Side-chain substitutions in a nanobody against a TrfB repressor domain protein

The target was a bacterial protein containing a TrfB transcriptional repressor domain. The binder, a nanobody, was modelled against a site made of helices and their adjoining loops. Nothing was measured in a laboratory: the structures and the effect of every substitution were computed predictions.

Target sequence: MKKRLTERQFQEAIKGLDVGAQTLEIARGVLIDGKPQKEFATALGLSRGAISQAVNRVWAAHDERNLPAGYVRVSAILPEHRAFIVKKWAEDATKKRQHKK

Starting nanobody sequence: DVQLQESGGGLVQAGGSLRLSCAASGSTFGISIMGWWRQAPGKEREFVARILSSGAIKLADSVKGRFTISIDSAENTLALQMNRLKPEDTAVYYCFALKSRLYWGQGTQVTVSS

Residues were numbered sequentially along each chain, without an antibody numbering scheme. The site centered on a target helix bearing E39, F40, T42, A43 and L44, flanked by K35 and G45 in loops, with Q22 and E25 on another helix.

The starting nanobody covered the central helix with I33 from CDR1, with F96, L98 and L102 from CDR3, and with the framework residues W37, F47 and W104. Its S32 hydrogen-bonded to target K35. In CDR2, R50 hydrogen-bonded to target Q22 and K58 to the backbone of target L44, while L52 rested against target E25. Each design was built from the running best and compared with it.

1. The substitution L98→F in CDR3 made the nanobody far more likely to bind, by the model. Leucine had lain against target K35, F40 and A43, and phenylalanine kept all three while also reaching E39. The larger ring probably covered this largely nonpolar patch more fully. Elsewhere, binder K58 gained a hydrogen bond to the backbone of target G45, while binder S32, R50 and L52 lost their respective contacts with target K35, Q22 and E25. Better central packing apparently outweighed these peripheral losses, and F98 was carried forward.

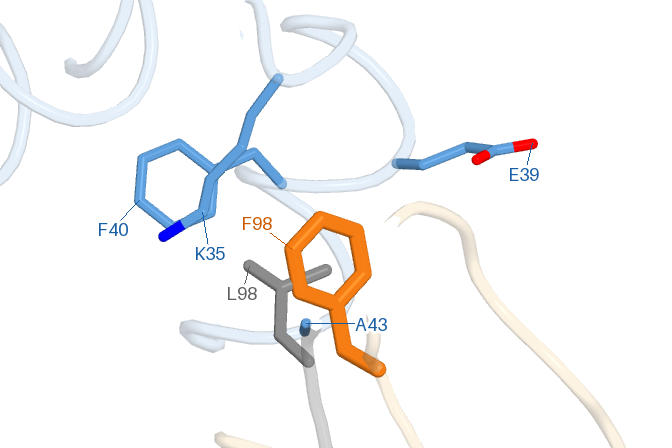
L98→F is shown with the old side chain in gray, the new one in orange, and target K35, E39, F40 and A43 in blue. Only one of the repeated predictions is pictured each time, with dashes for its possible hydrogen bonds; a bond that most other predictions lack is treated as absent in the text.

2. L102→T in CDR3 was computed to be strongly unfavorable. Leucine had nestled against target E39 and T42, with its backbone hydrogen-bonded to E39. The variant could not be placed reliably on the target, so its contacts were unknown. Threonine, being shorter, more polar and branched next to the backbone, may have fitted this surface poorly. L102 stayed.

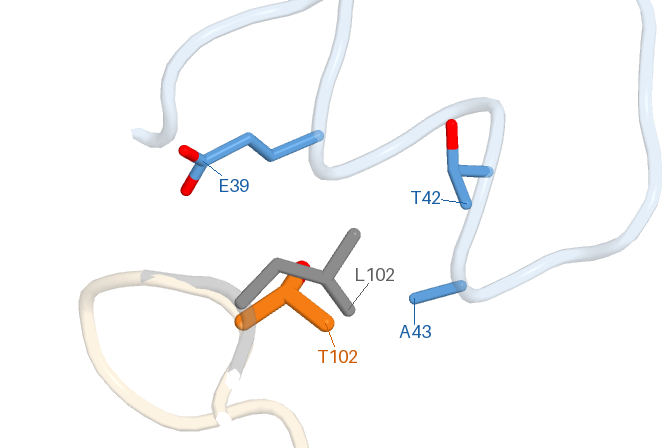
L102→T is shown beside target E39, T42 and A43.

3. The calculation disfavored L52→W in CDR2. Leucine had only grazed target L44, whereas tryptophan pressed against E25, F40 and L44. These added contacts did not explain the decline, although the bulky ring may have been awkward to accommodate. More contact was thus no guarantee of a better prediction, and L52 was kept.

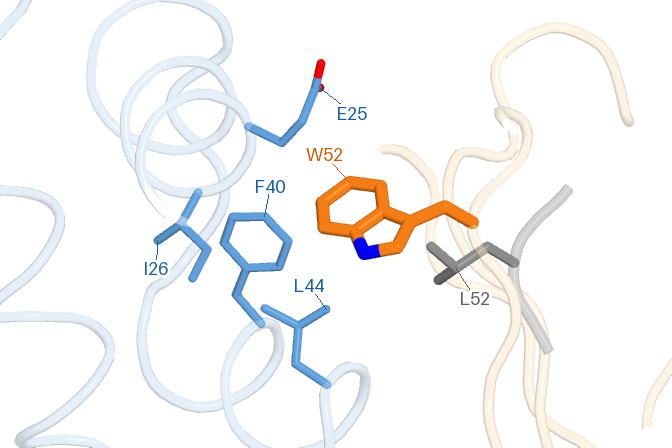
L52→W is shown with target E25, I26, F40 and L44.

4. With R50→K in CDR2, the design was far less likely to bind, by the model. Arginine had leaned on target L44, but no dependable arrangement of the complex emerged with lysine. Keeping the positive charge was evidently not enough, though the contacts offered no clear reason for so large a drop. The running best was unchanged.

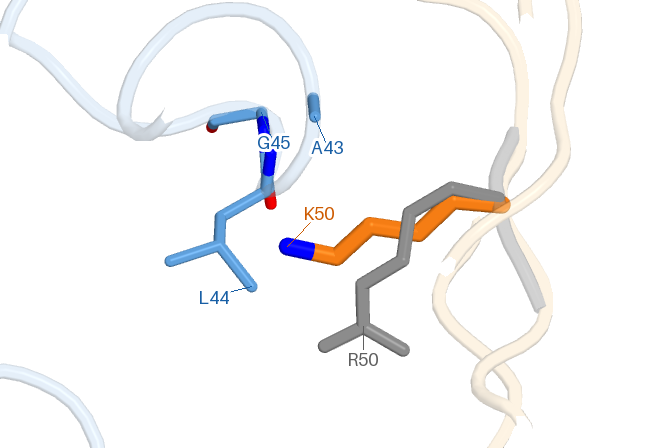
R50→K is overlaid on the earlier design's pose, near target A43, L44 and G45.

5. K99→T in CDR3 was favored by the calculation. Lysine had made no consistent contact with the target, and threonine only brushed target K35, so direct packing explained little. One possibility was that removing a positive charge near that target lysine eased repulsion. Threonine might also have steadied the loop. T99 joined F98 in the running best.

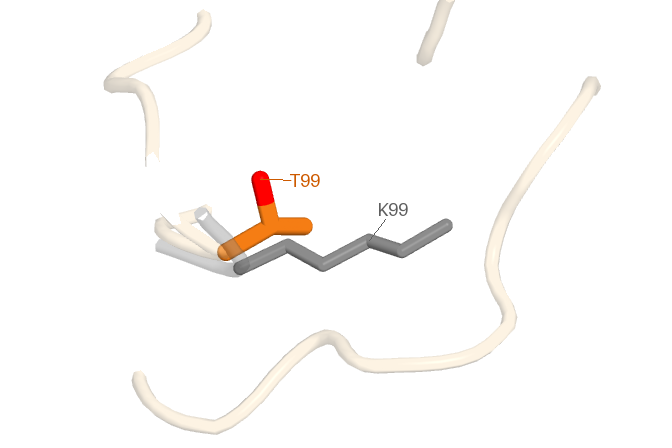
K99→T is shown with no target residue close enough to be drawn.

6. The combination of L52→W in CDR2 with S100→A and L102→M in CDR3 was computed to be strongly unfavorable. W52 lay against target F40 and L44, where leucine had only skimmed L44. A100, like serine, made glancing contact with target P36 and E39. M102 kept leucine's contacts and added target A43, and the backbone of binder T99 gained a hydrogen bond to target K35. Nothing in these contacts accounted for the result. Tryptophan was a suspect after design 3, but the three effects could not be separated, and none of the substitutions was kept.

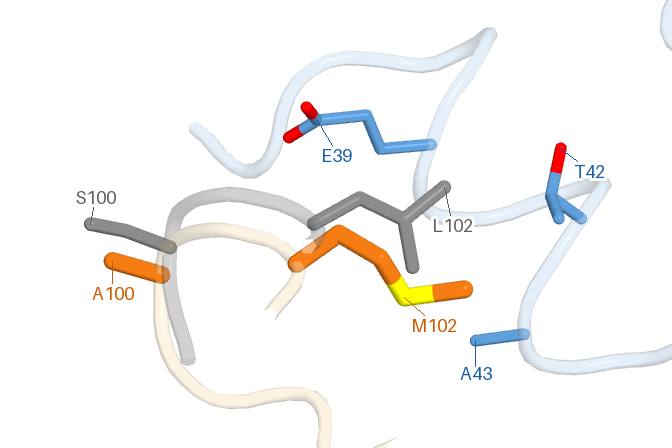
L102→M and S100→A are shown with target E39, T42 and A43.

7. Three CDR3 substitutions, F96→M, F98→N and T99→N, were together strongly disfavored by the calculation. M96 still met target A43, and N99 formed a backbone hydrogen bond to target K35. N98 also hydrogen-bonded to that lysine, but of the ring's packing partners on the target it retained only A43. Binder L102 picked up target A43 while losing its hydrogen bond to E39, and binder K58 lost its bond to target G45. The new polar contacts plausibly failed to repay the loss of aromatic packing, although no single substitution could be blamed. All three were dropped.

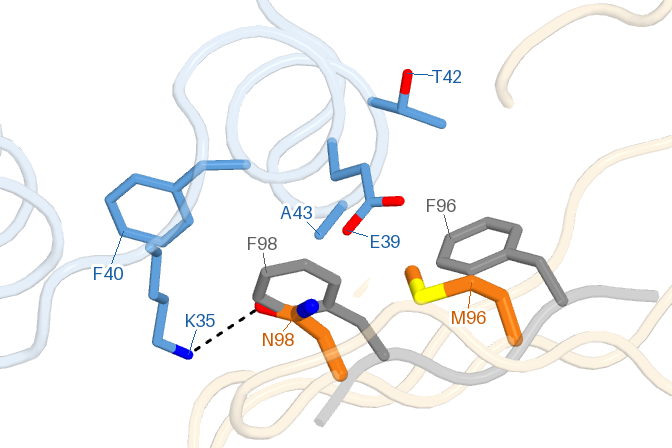
F98→N and F96→M are shown with target K35, E39, F40, T42 and A43.

8. A design carrying R50→M and K58→H in CDR2 and F96→V in CDR3 was much less likely to bind, by the model. The original residues had engaged target L44, the G45 backbone and A43, respectively. The variant had no trustworthy placement. Shortening three side chains around the end of the target helix may have removed too much support at once, and the running best stood.

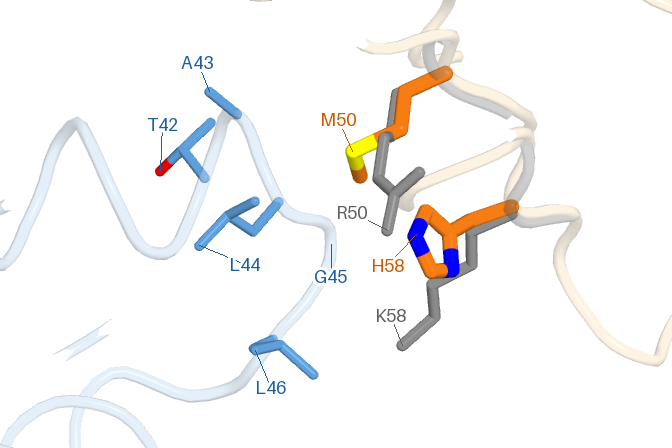
R50→M and K58→H are overlaid on the earlier design's pose, with target T42, A43, L44, G45 and L46.

9. The calculation strongly disfavored F96→V, F98→E and S100→M, made together in CDR3. Both phenylalanines had rested on target A43, with binder F98 also covering target K35, E39 and F40, while the serine sat at the rim. The new complex was too uncertain to interpret. Losing two rings and putting a negative charge near target E39 were both plausible causes. These substitutions were set aside.

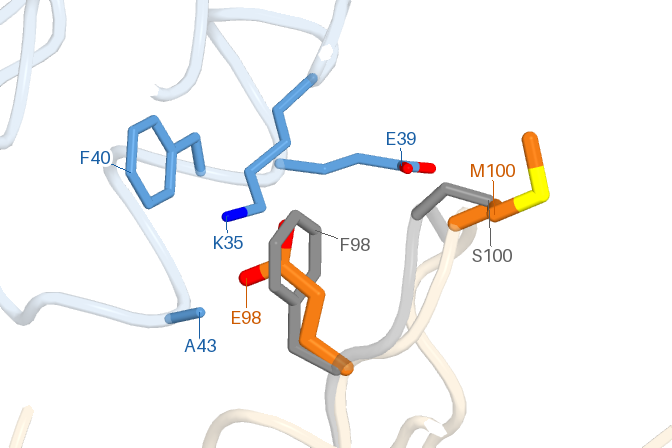
F98→E and S100→M are overlaid on the earlier design's pose, with target K35, E39, F40 and A43.

10. L102→F was computed to be highly unfavorable. Leucine had fitted against target E39 and T42, whereas the phenylalanine variant found no well-defined position on the target. The same exchange had helped at binder position 98, so the difference probably lay in local shape, with a rigid ring ill suited to this spot. Leucine was retained.

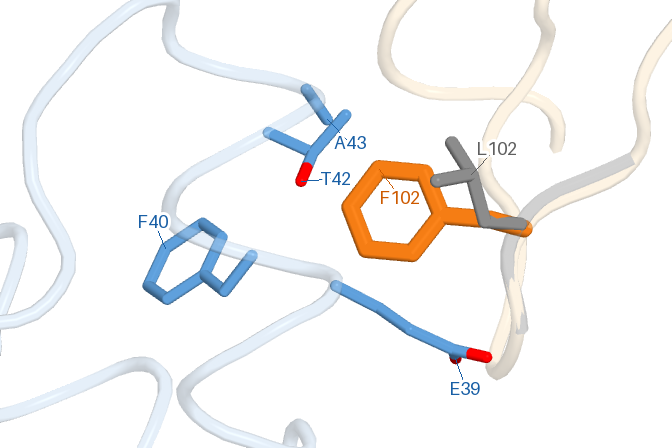
L102→F is overlaid on the earlier design's pose, beside target E39, F40, T42 and A43.

11. S100→G left the nanobody about as likely to bind, by the model. Glycine, like serine, only skirted target P36 and E39, suggesting that the hydroxyl had contributed little. The backbone hydrogen bond from binder L102 to target E39 also disappeared without evident cost. The running best kept S100.

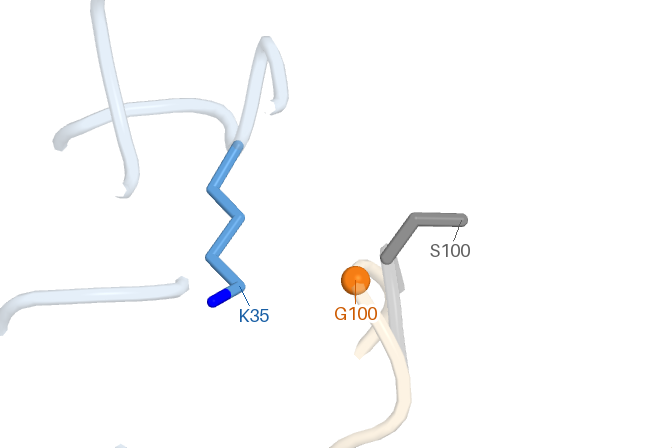
S100→G is shown near target K35.

12. On its own, L102→M was computed to be roughly neutral. Methionine preserved the backbone hydrogen bond to target E39 and the packing against E39 and T42, and it extended to A43. Binder K58 also settled against target G45. A flexible nonpolar chain therefore seemed an adequate stand-in for leucine, which made methionine alone an unlikely cause of the drop in design 6. It was not carried forward.

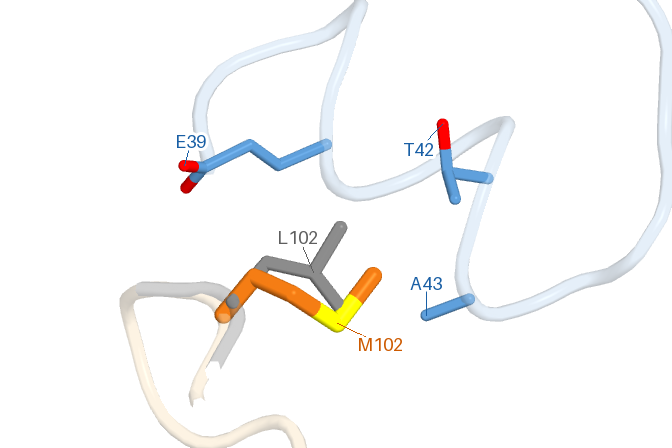
L102→M is shown with target E39, T42 and A43.

13. F98→K made the design far less likely to bind, by the model. The ring had spanned target K35, E39, F40 and A43, and with lysine in its place no reliable complex was predicted. Lysine lacked the broad nonpolar face, and its charge may have been repelled by target K35 despite the acidic E39 nearby. F98 remained.

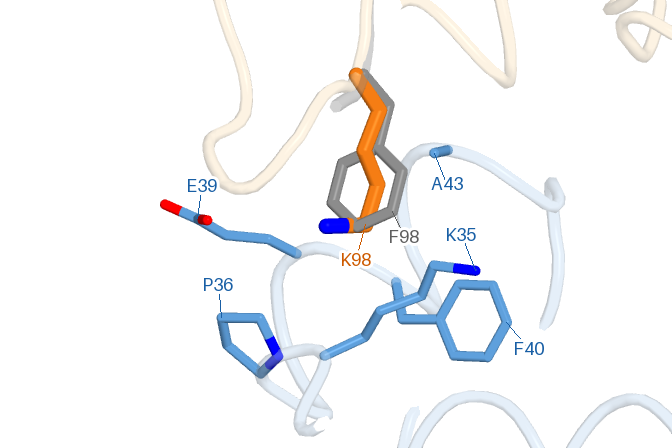
F98→K is overlaid on the earlier design's pose, among target K35, P36, E39, F40 and A43.

14. L102→N was disfavored by the calculation. Asparagine kept the backbone hydrogen bond to target E39 and added a bond to that residue's own backbone, but gave up the packing against E39 and T42. Binder K58 traded its hydrogen bond to target G45 for simple contact. The extra polar bond apparently could not replace nonpolar packing, though asparagine's leucine-like branching may explain why it cost less than threonine or phenylalanine. L102 was kept.

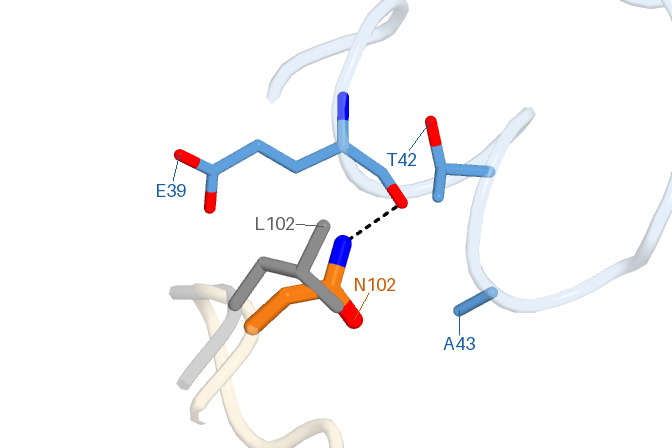
L102→N is shown beside target E39, T42 and A43.

15. R50→G and A56→S in CDR2, combined with S100→D in CDR3, were computed to be favorable. Glycine gave up arginine's contact with target L44, but binder F47 and L52 closed onto that residue, and L52 also met target E25. S56 hydrogen-bonded to target E25, where alanine had made no lasting contact. D100 turned a marginal position into a salt bridge with target K35. The hydrogen bonds from binder K58 to target G45 and from binder L102 to target E39 were lost. Pairing with charged residues on both flanks of the site probably helped, and glycine may have made room for its neighbors, but their separate contributions were unknown. All three entered the running best.

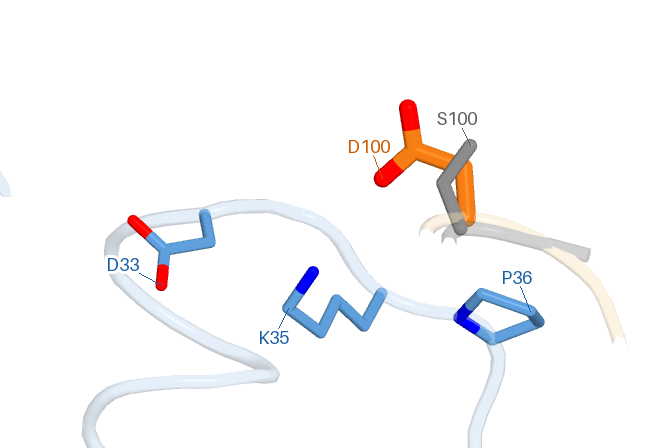
S100→D is shown with target D33, K35 and P36.

16. The reversion F98→L was disfavored by the calculation. Phenylalanine had by now covered target K35, P36, E39, F40 and A43, while leucine reached only the last three. Binder G30 gained a backbone hydrogen bond to target K35, and binder F47 gained contact with target A43, but these apparently did not compensate. As in design 1, the ring's wider coverage seemed to matter, and F98 stayed.

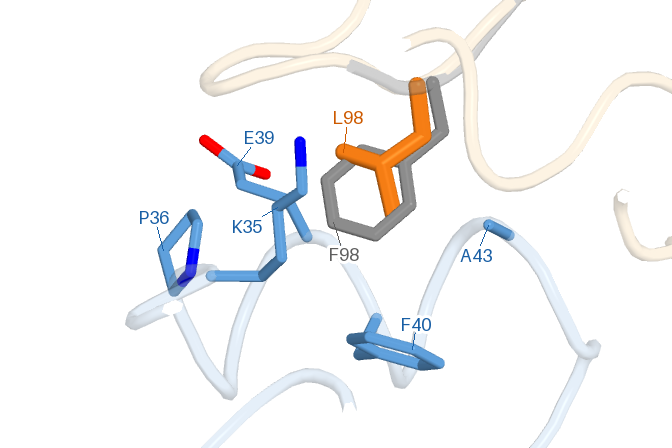
F98→L is shown with target K35, P36, E39, F40 and A43.

The overall best was design 15, carrying R50→G, A56→S, L98→F, K99→T and S100→D. By the model, it was far more likely to bind than the starting nanobody, although its interface was predicted with only moderate confidence.

Final nanobody sequence: DVQLQESGGGLVQAGGSLRLSCAASGSTFGISIMGWWRQAPGKEREFVAGILSSGSIKLADSVKGRFTISIDSAENTLALQMNRLKPEDTAVYYCFAFTDRLYWGQGTQVTVSS

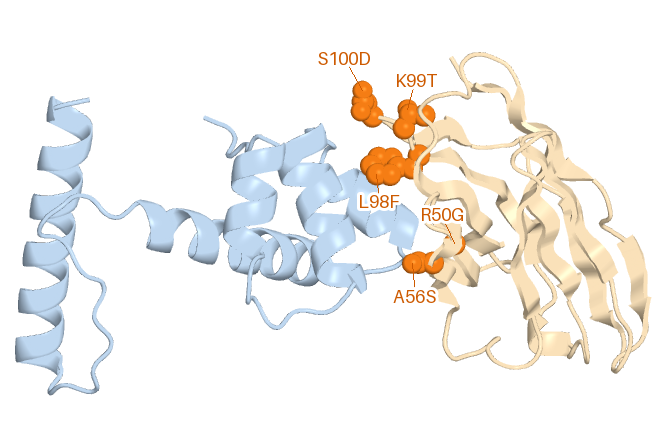
The final complex is shown with the target in pale blue, the binder in pale orange, and the side chains that differ from the start as orange spheres.

Against this target, the predictions favored broad nonpolar coverage of the central helix. The clearest preference was for phenylalanine at binder position 98, with leucine or methionine at 102 against target E39 and T42. Binder I33, W37, F47, F96 and W104 completed that surface, and K58 bonded to the backbone of target L44, though none of these was varied alone. Around this core, the predictions favored threonine over lysine at binder position 99. They also favored, as a set, aspartate at 100 facing target K35, serine at 56 facing target E25, and glycine at 50. The binder choices they disfavored were lysine or leucine at 98, threonine, asparagine or phenylalanine at 102, tryptophan at 52, lysine at 50, and the combinations that removed F96.